How does a small protein grip a surface where greasy side chains lie among charged and polar ones? It has to shield hydrocarbon from water without stranding the groups that need a polar partner. That is the problem posed by this largely helical site on an anti-sigma factor antagonist from Sporosarcina.

Target sequence: MADINQVGDIVVVTLAGELDNLEANKIRSTISSSIFTGTVKAVIWNLSKLGFMDSAGIGLILGRMRDLAPYKGETFILNPSPTMEKIFSFSGLASTIRHGTVESVLGEIGGVLHEK

Starting minibinder: SGSFGGAVTREEIIRMIEKALRKYLEKNPEYREDADEFLKEIKRSPAVMDVLFDLARKADNREEAERDIADFVVDFFEVYLYYKEREREERRR

Predicted starting complex, target first:
Amino acid sequence: MADINQVGDIVVVTLAGELDNLEANKIRSTISSSIFTGTVKAVIWNLSKLGFMDSAGIGLILGRMRDLAPYKGETFILNPSPTMEKIFSFSGLASTIRHGTVESVLGEIGGVLHEK
Amino acid sequence: SGSFGGAVTREEIIRMIEKALRKYLEKNPEYREDADEFLKEIKRSPAVMDVLFDLARKADNREEAERDIADFVVDFFEVYLYYKEREREERRR
Repeated sequence: MADINQVGDIVVVTLAGELDNLEANKIRSTISSSIFTGTVKAVIWNLSKLGFMDSAGIGLILGRMRDLAPYKGETFILNPSPTMEKIFSFSGLASTIRHGTVESVLGEIGGVLHEK
Repeated sequence: SGSFGGAVTREEIIRMIEKALRKYLEKNPEYREDADEFLKEIKRSPAVMDVLFDLARKADNREEAERDIADFVVDFFEVYLYYKEREREERRR
């Protein structure tokens, strides 16, 4: 299950429970389309309600991080499980990890964009 | 999805990663040292290895497993390079 909200130039993706293939493909298409407009400055992956993520979920996140790179977009991995945190703790990627709330991450990026 | 469940070992996965990185380096030779470090980090990560085993287990055959692992590895390596370069730039200040 996923919820995708765009707040200004920031896309917030909330993942919960399990994703079926159809939902995962829809998420990939939606986020990629937004990124390819060139207007997305950051994607926040809210994993607060997600206990486990399989290879398909990890690939979804990594692919969108790759999509963002040419646009200098930022990725934030919010509240990953301990297992998911280990996956994203590779040298350099650890800087994407946040613990807290969506609001705190939006504030870090830019409070003005969040309020719009 | 137990179609291809049996034979893929840790050593076979590592060889698939190495093959994917070698192919990438044919067109991007400047990243050889980064690829060596990336491979070391994968080997030391049970969490990442479990993801790669999951990819292999879900594949229909060995050729599909190799393709799926190669695709995953290349995406992951490019993301790794991007964030590693950003980290280097921050340190040079």

Every structure and every effect on binding described here is computed, not measured. Each variant is compared with the baseline, the best design so far, and mutations always refer to the binder.

Is it true that I69V would leave predicted binding unaffected? Yes, essentially. Neither isoleucine nor the smaller valine makes steady contact with the target from this spot in helix 4. Elsewhere, binder E87 gains a hydrogen bond to target S91, to no evident benefit, and the starting design remains the baseline.

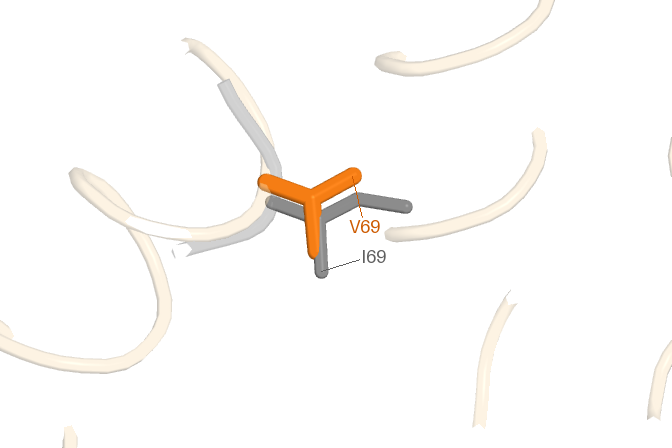
I69V, with no target residue near enough to draw; close-ups show the old side chain in gray, the new one in orange and target residues in blue. Throughout, dashed lines are the polar contacts of just the one model drawn; the description keeps to bonds found in a majority of the models.

Could you say whether E41Y+D75N is a favourable change? It is predicted to be neutral, and is not kept. In helix 2, Y41 still rests against target F90, but hydrogen bonds to the target backbone at K86 instead of S91, while binder I42 and V48 lose touch with F90. In helix 4, the uncharged N75 replaces a salt bridge to target R66 with a hydrogen bond. The two mutations may each matter little, or they may cancel.

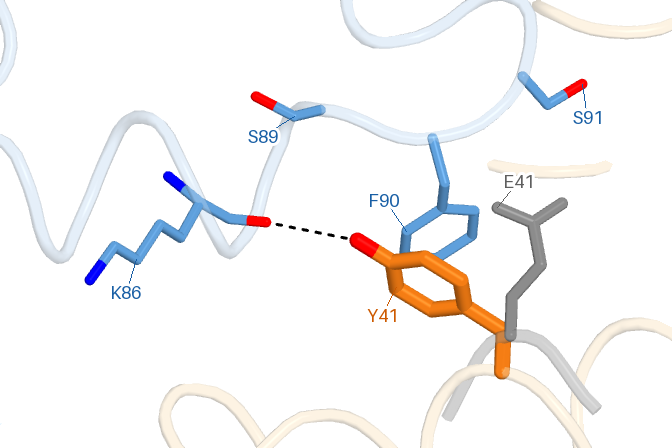
E41Y with target K86, S89, F90 and S91.

What's the likely effect of E87N? Likely no real change in modelled binding, so the baseline stands. This helix 4 glutamate only grazes target S91 and G92, and the shorter asparagine grazes G92 alone. There seems to be little here to lose.

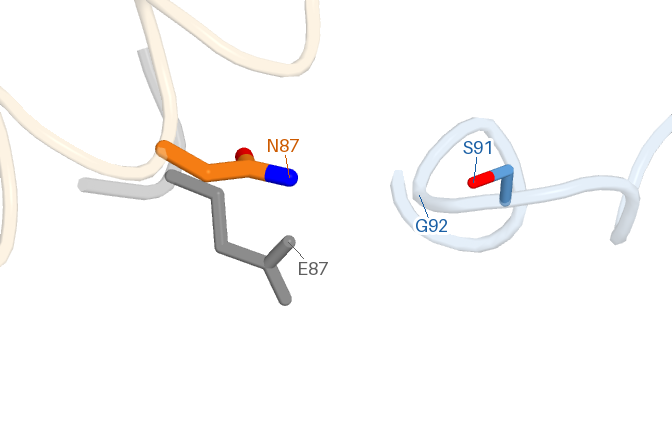
E87N beside target S91 and G92.

How does I42W+L55W alter the way the binder recognises the target? Predicted recognition worsens sharply. In helix 2, position 42 trades packing against target F90 for a hydrogen bond to S91. In helix 3, W55 spreads beyond target S55 onto D54 and I58. Binder F38 and V48 also come away from target F90, and binder E41 loses its hydrogen bond. Two bulky indole rings probably force the binder to sit differently, though neither can be blamed alone.

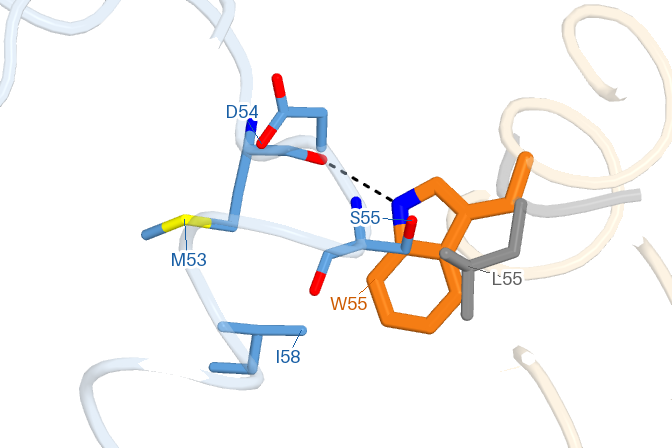
L55W with target M53, D54, S55 and I58, the old binder laid onto the new pose.

Would V48Y leave binding unaffected? No, binding is predicted to drop. From helix 3, valine nestles against both I87 and F90 of the target, whereas tyrosine keeps only F90. A long aromatic side chain appears to fit here less well than a compact, branched one.

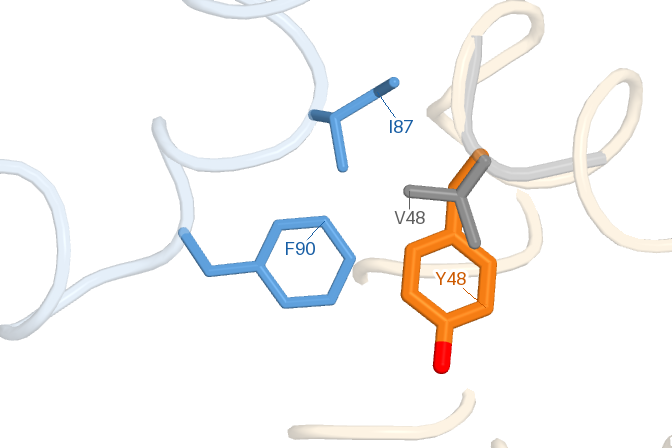
V48Y with target I87 and F90.

Is S45T a favourable change? The prediction is neutral, and serine stays. Threonine's extra methyl group turns this loop residue's glancing touch on target F90 into real packing, while binder Y83 loses its hydrogen bond to the backbone of target T75. An added contact need not improve the whole interface.

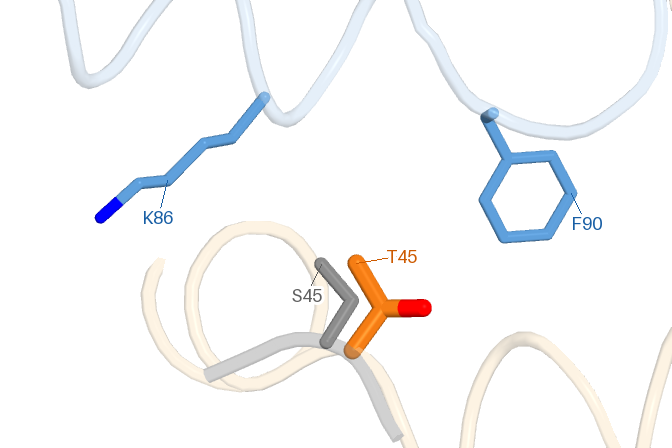
S45T near target K86 and F90.

What should we expect from F76N+E78D? A large predicted loss in binding. In the baseline's helix 4, F76 lies against target L62, F90 and L93, and E78 forms a salt bridge with target R66. The variant cannot be placed reliably on the target, so its contacts are unknown. A polar amide facing a greasy patch is a plausible cause, but the shorter acid may contribute.

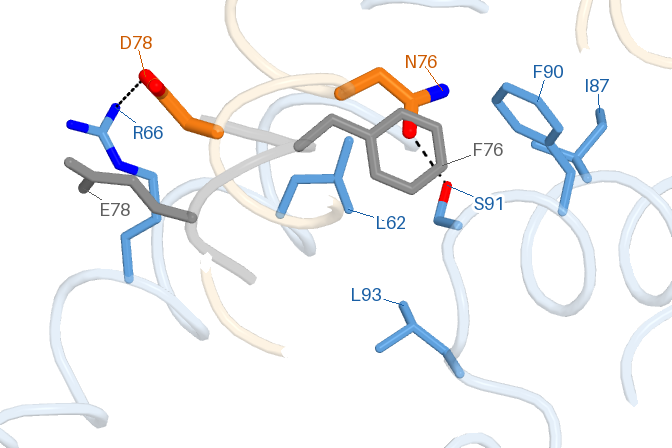
F76N+E78D with target L62, R66, I87, F90, S91 and L93.

What does F76H do to recognition of the target? It becomes far worse in the model. Histidine still meets target L62 and F90 but no longer L93. Nearby, binder Y80 leaves target F90, and binder Y83 loses its contacts with target T75 and G92. This single mutation suggests that a ring is not enough: the patch seems to need phenylalanine's size and nonpolar character.

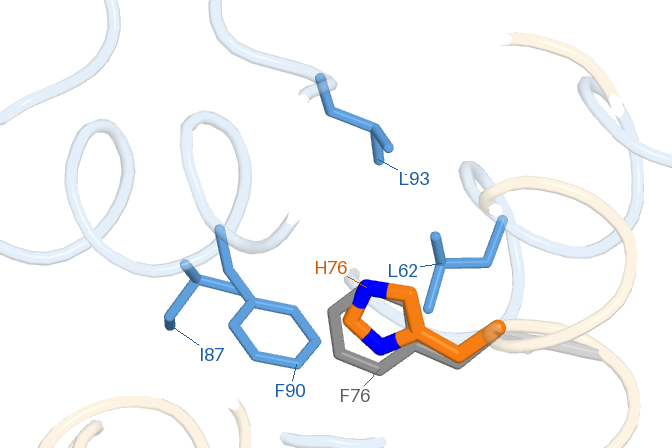
F76H among target L62, I87, F90 and L93.

Is it true that A47T would make no difference to predicted binding? Yes, essentially none, so alanine stays. In helix 3, alanine touches target I87, and threonine extends that to T83 and K86. The position has room for a slightly larger group, but the wider contact brings no clear reward.

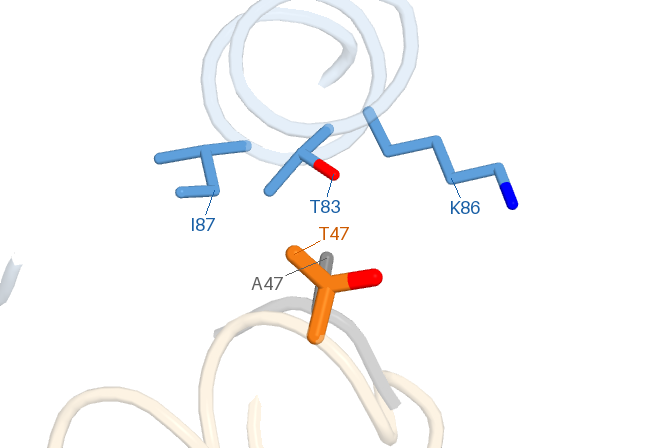
A47T with target T83, K86 and I87.

Would you call E41I+Y83S favourable? No, it is predicted to be strongly unfavourable. I41 keeps contact with target F90 but cannot hydrogen bond to the S91 backbone as glutamate does. In helix 4, Y83 spans target M65, G92, L93 and T96 and hydrogen bonds to the T75 backbone, while serine scarcely reaches G92 and L93. Losing that broad cover is the likelier cause, although the pair does not separate the two.

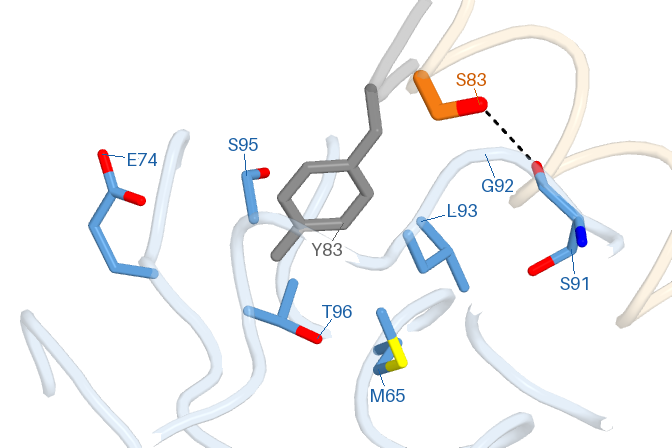
Y83S with target residues including M65, G92, L93 and T96.

What's the likely effect of Y83A alone? A loss in predicted binding. Alanine holds on to target G92 and L93 but gives up M65, T96 and the T75 hydrogen bond, and binder V79 slips off target L93. This supports the idea that position 83 needs a large side chain to reach across the patch.

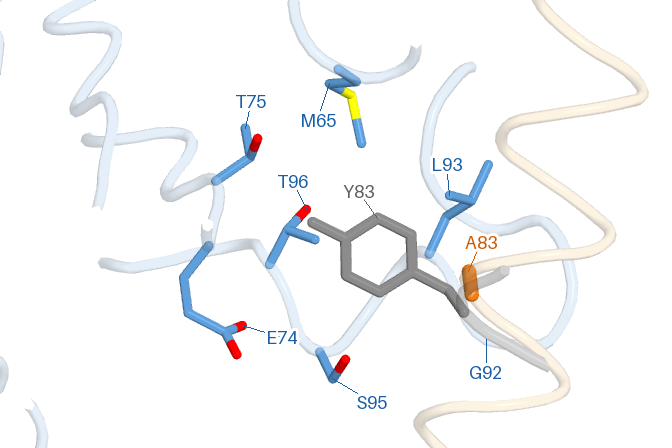
Y83A with target residues including M65, T75, G92, L93 and T96.

How does E41I+V48I alter recognition? Predicted recognition improves, and this variant becomes the baseline. I41 packs against target S91 in place of glutamate's backbone hydrogen bond, and I48 keeps target I87 while leaving F90. Binder F38, I42 and F76 also part from target F90, with F76 gaining target S91. The added branched hydrocarbon may let the helices settle more snugly, but neither mutation can claim the credit alone.

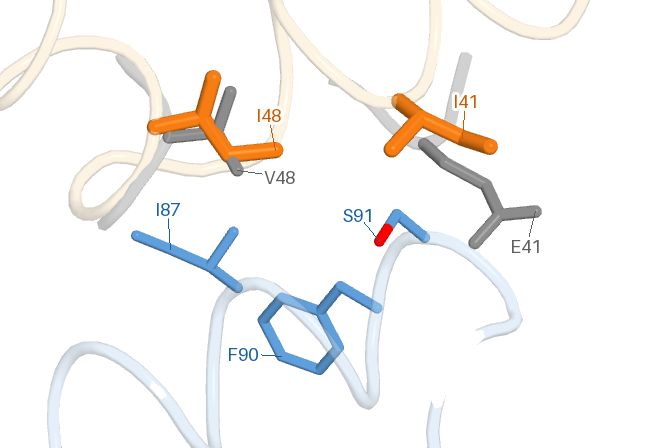
E41I+V48I with target I87, F90 and S91.

Would I48F+D75N leave this baseline's binding unaffected? No, computed binding drops. F48 meets target I87 as isoleucine does, and N75 again exchanges the salt bridge to target R66 for a hydrogen bond. Along helix 3, binder D54 loses its packing and backbone hydrogen bond with target S55. Given the V48Y result, the ring may be nudging that helix, though the lost charge could also matter.

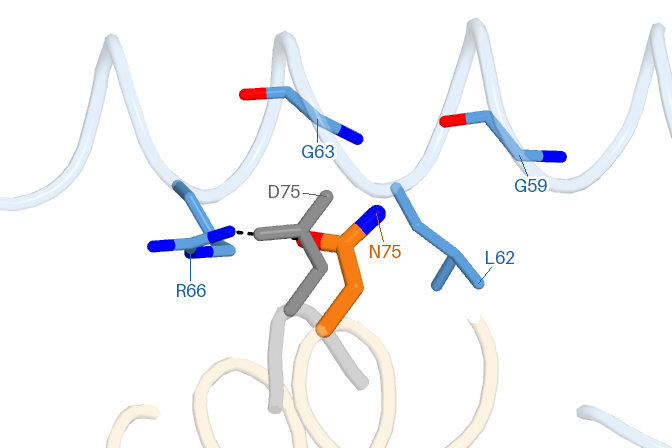
D75N with target G59, L62, G63 and R66.

Could F76W be a favourable change? No, it is modelled as unfavourable. Tryptophan retains phenylalanine's contacts with target L62, I87 and S91, adds I58, and hydrogen bonds to S91. These contacts do not explain the loss. Perhaps the larger ring strains a space that phenylalanine already fills.

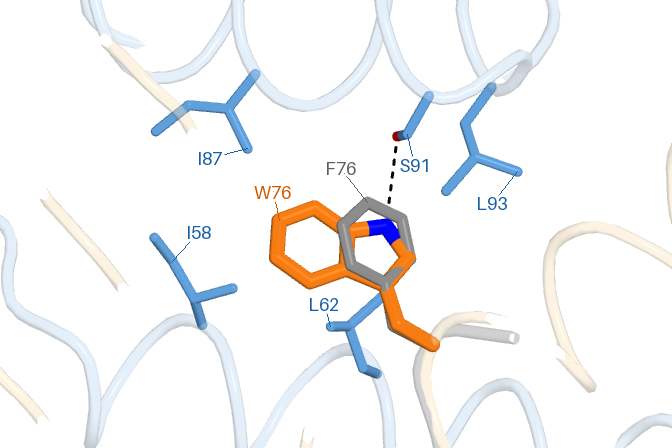
F76W among target I58, L62, I87, S91 and L93.

What is D54H likely to do? It brings a large predicted loss. Binder D54, in helix 3, sits close to the target's own D54, so removing its charge might look helpful. Histidine does rest against that aspartate and still hydrogen bonds to target S55, but it loses the packing on S55 and the bond to its backbone. The salt bridge from binder K58 to target D54 also disappears. This polar network apparently outweighs the repulsion.

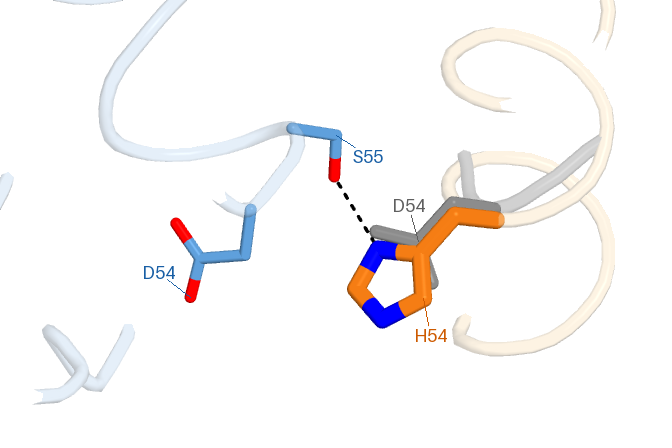
Binder mutation D54H facing target D54 and S55.

How does E87R change the way the binder recognises the target? Recognition is predicted to improve, and R87 joins I41 and I48 in the baseline. Where glutamate has no steady contact, arginine lies against target G92 and hydrogen bonds to its backbone. Its length and hydrogen bond donors probably suit a backbone carbonyl that the short asparagine tried earlier cannot reach.

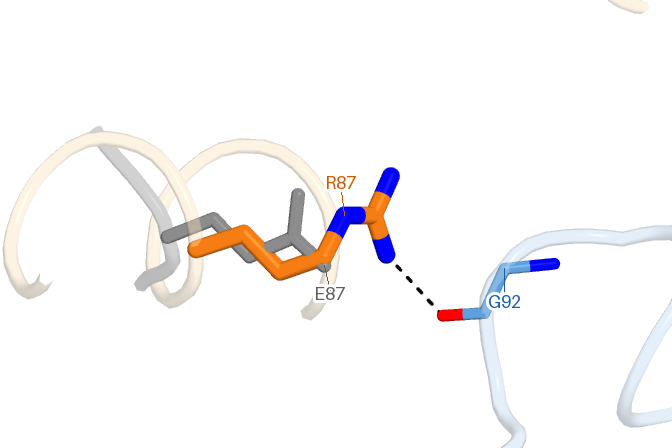
E87R beside target G92.

Is it true that D75N+Y83F would leave binding as it is? No, predicted binding falls steeply. N75 keeps a hydrogen bond to target R66 without the salt bridge, F83 covers target M65, L93 and T96 just as tyrosine does, and binder I41 loses target S91. These modest shifts hardly account for so large a fall. The missing charge, the missing hydroxyl or both could be responsible.

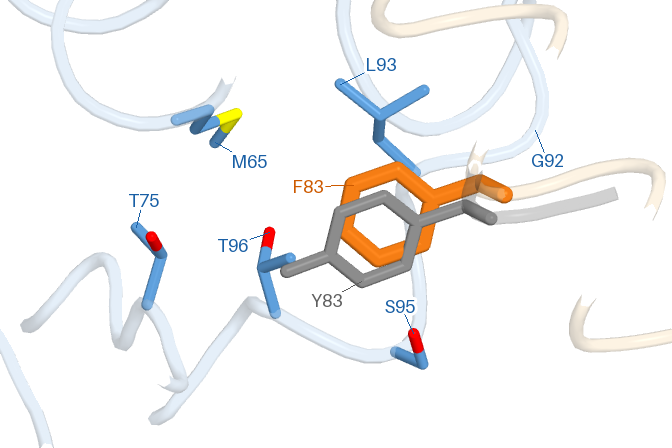
Y83F with target residues including M65, T75, L93 and T96.

Can you tell whether I41L is favourable? It is computed to be neither helpful nor harmful, so isoleucine stays. Leucine keeps contact with target F90 but not S91, suggesting that this position tolerates a change in branching.

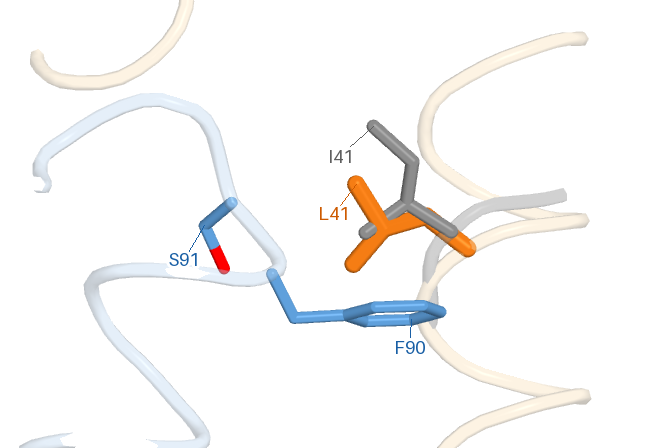
I41L with target F90 and S91.

The best design overall carries E41I+V48I+E87R. It is predicted to bind better than the starting design, and its interface is modelled with confidence.

Final sequence: SGSFGGAVTREEIIRMIEKALRKYLEKNPEYREDADEFLKIIKRSPAIMDVLFDLARKADNREEAERDIADFVVDFFEVYLYYKERRREERRR

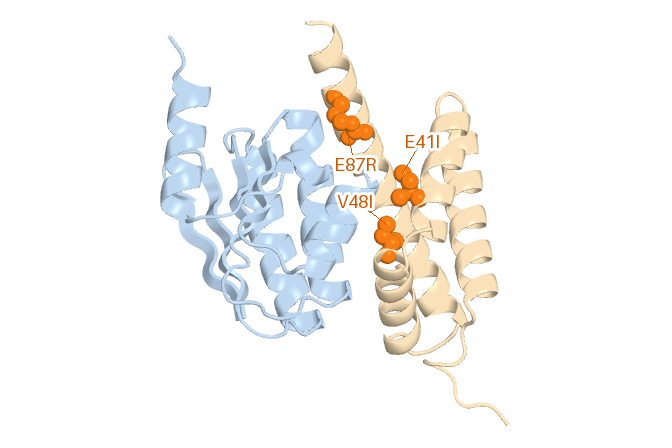
The whole final complex, with the target in pale blue, the binder in pale orange and the side chains that differ from the start as orange spheres.

What, then, does this target want from a binder? The predictions favour a hydrophobic face on helix 4, where F72, F76, V79 and Y83 cover the target surface around L62, M65 and L93. Binder position 76 does best with phenylalanine, ahead of both a more polar ring and a larger one, and position 83 does best with its full tyrosine. Against target I87, F90 and S91, they favour aliphatic side chains in combination: isoleucine or leucine at binder position 41, with isoleucine at 48.

Around that core, the favoured design uses binder D54 and K58 to hold target S55 and D54, binder D75 and E78 to pair with target R66, and binder R87 to reach the backbone of target G92. The case for D75 and E78 is less direct, since neither is mutated alone. The predictions argue against aromatic rings at binder position 48, paired tryptophans at 42 and 55, small residues at 83, and histidine at 54, where relieving an apparent charge clash disrupts the surrounding polar contacts.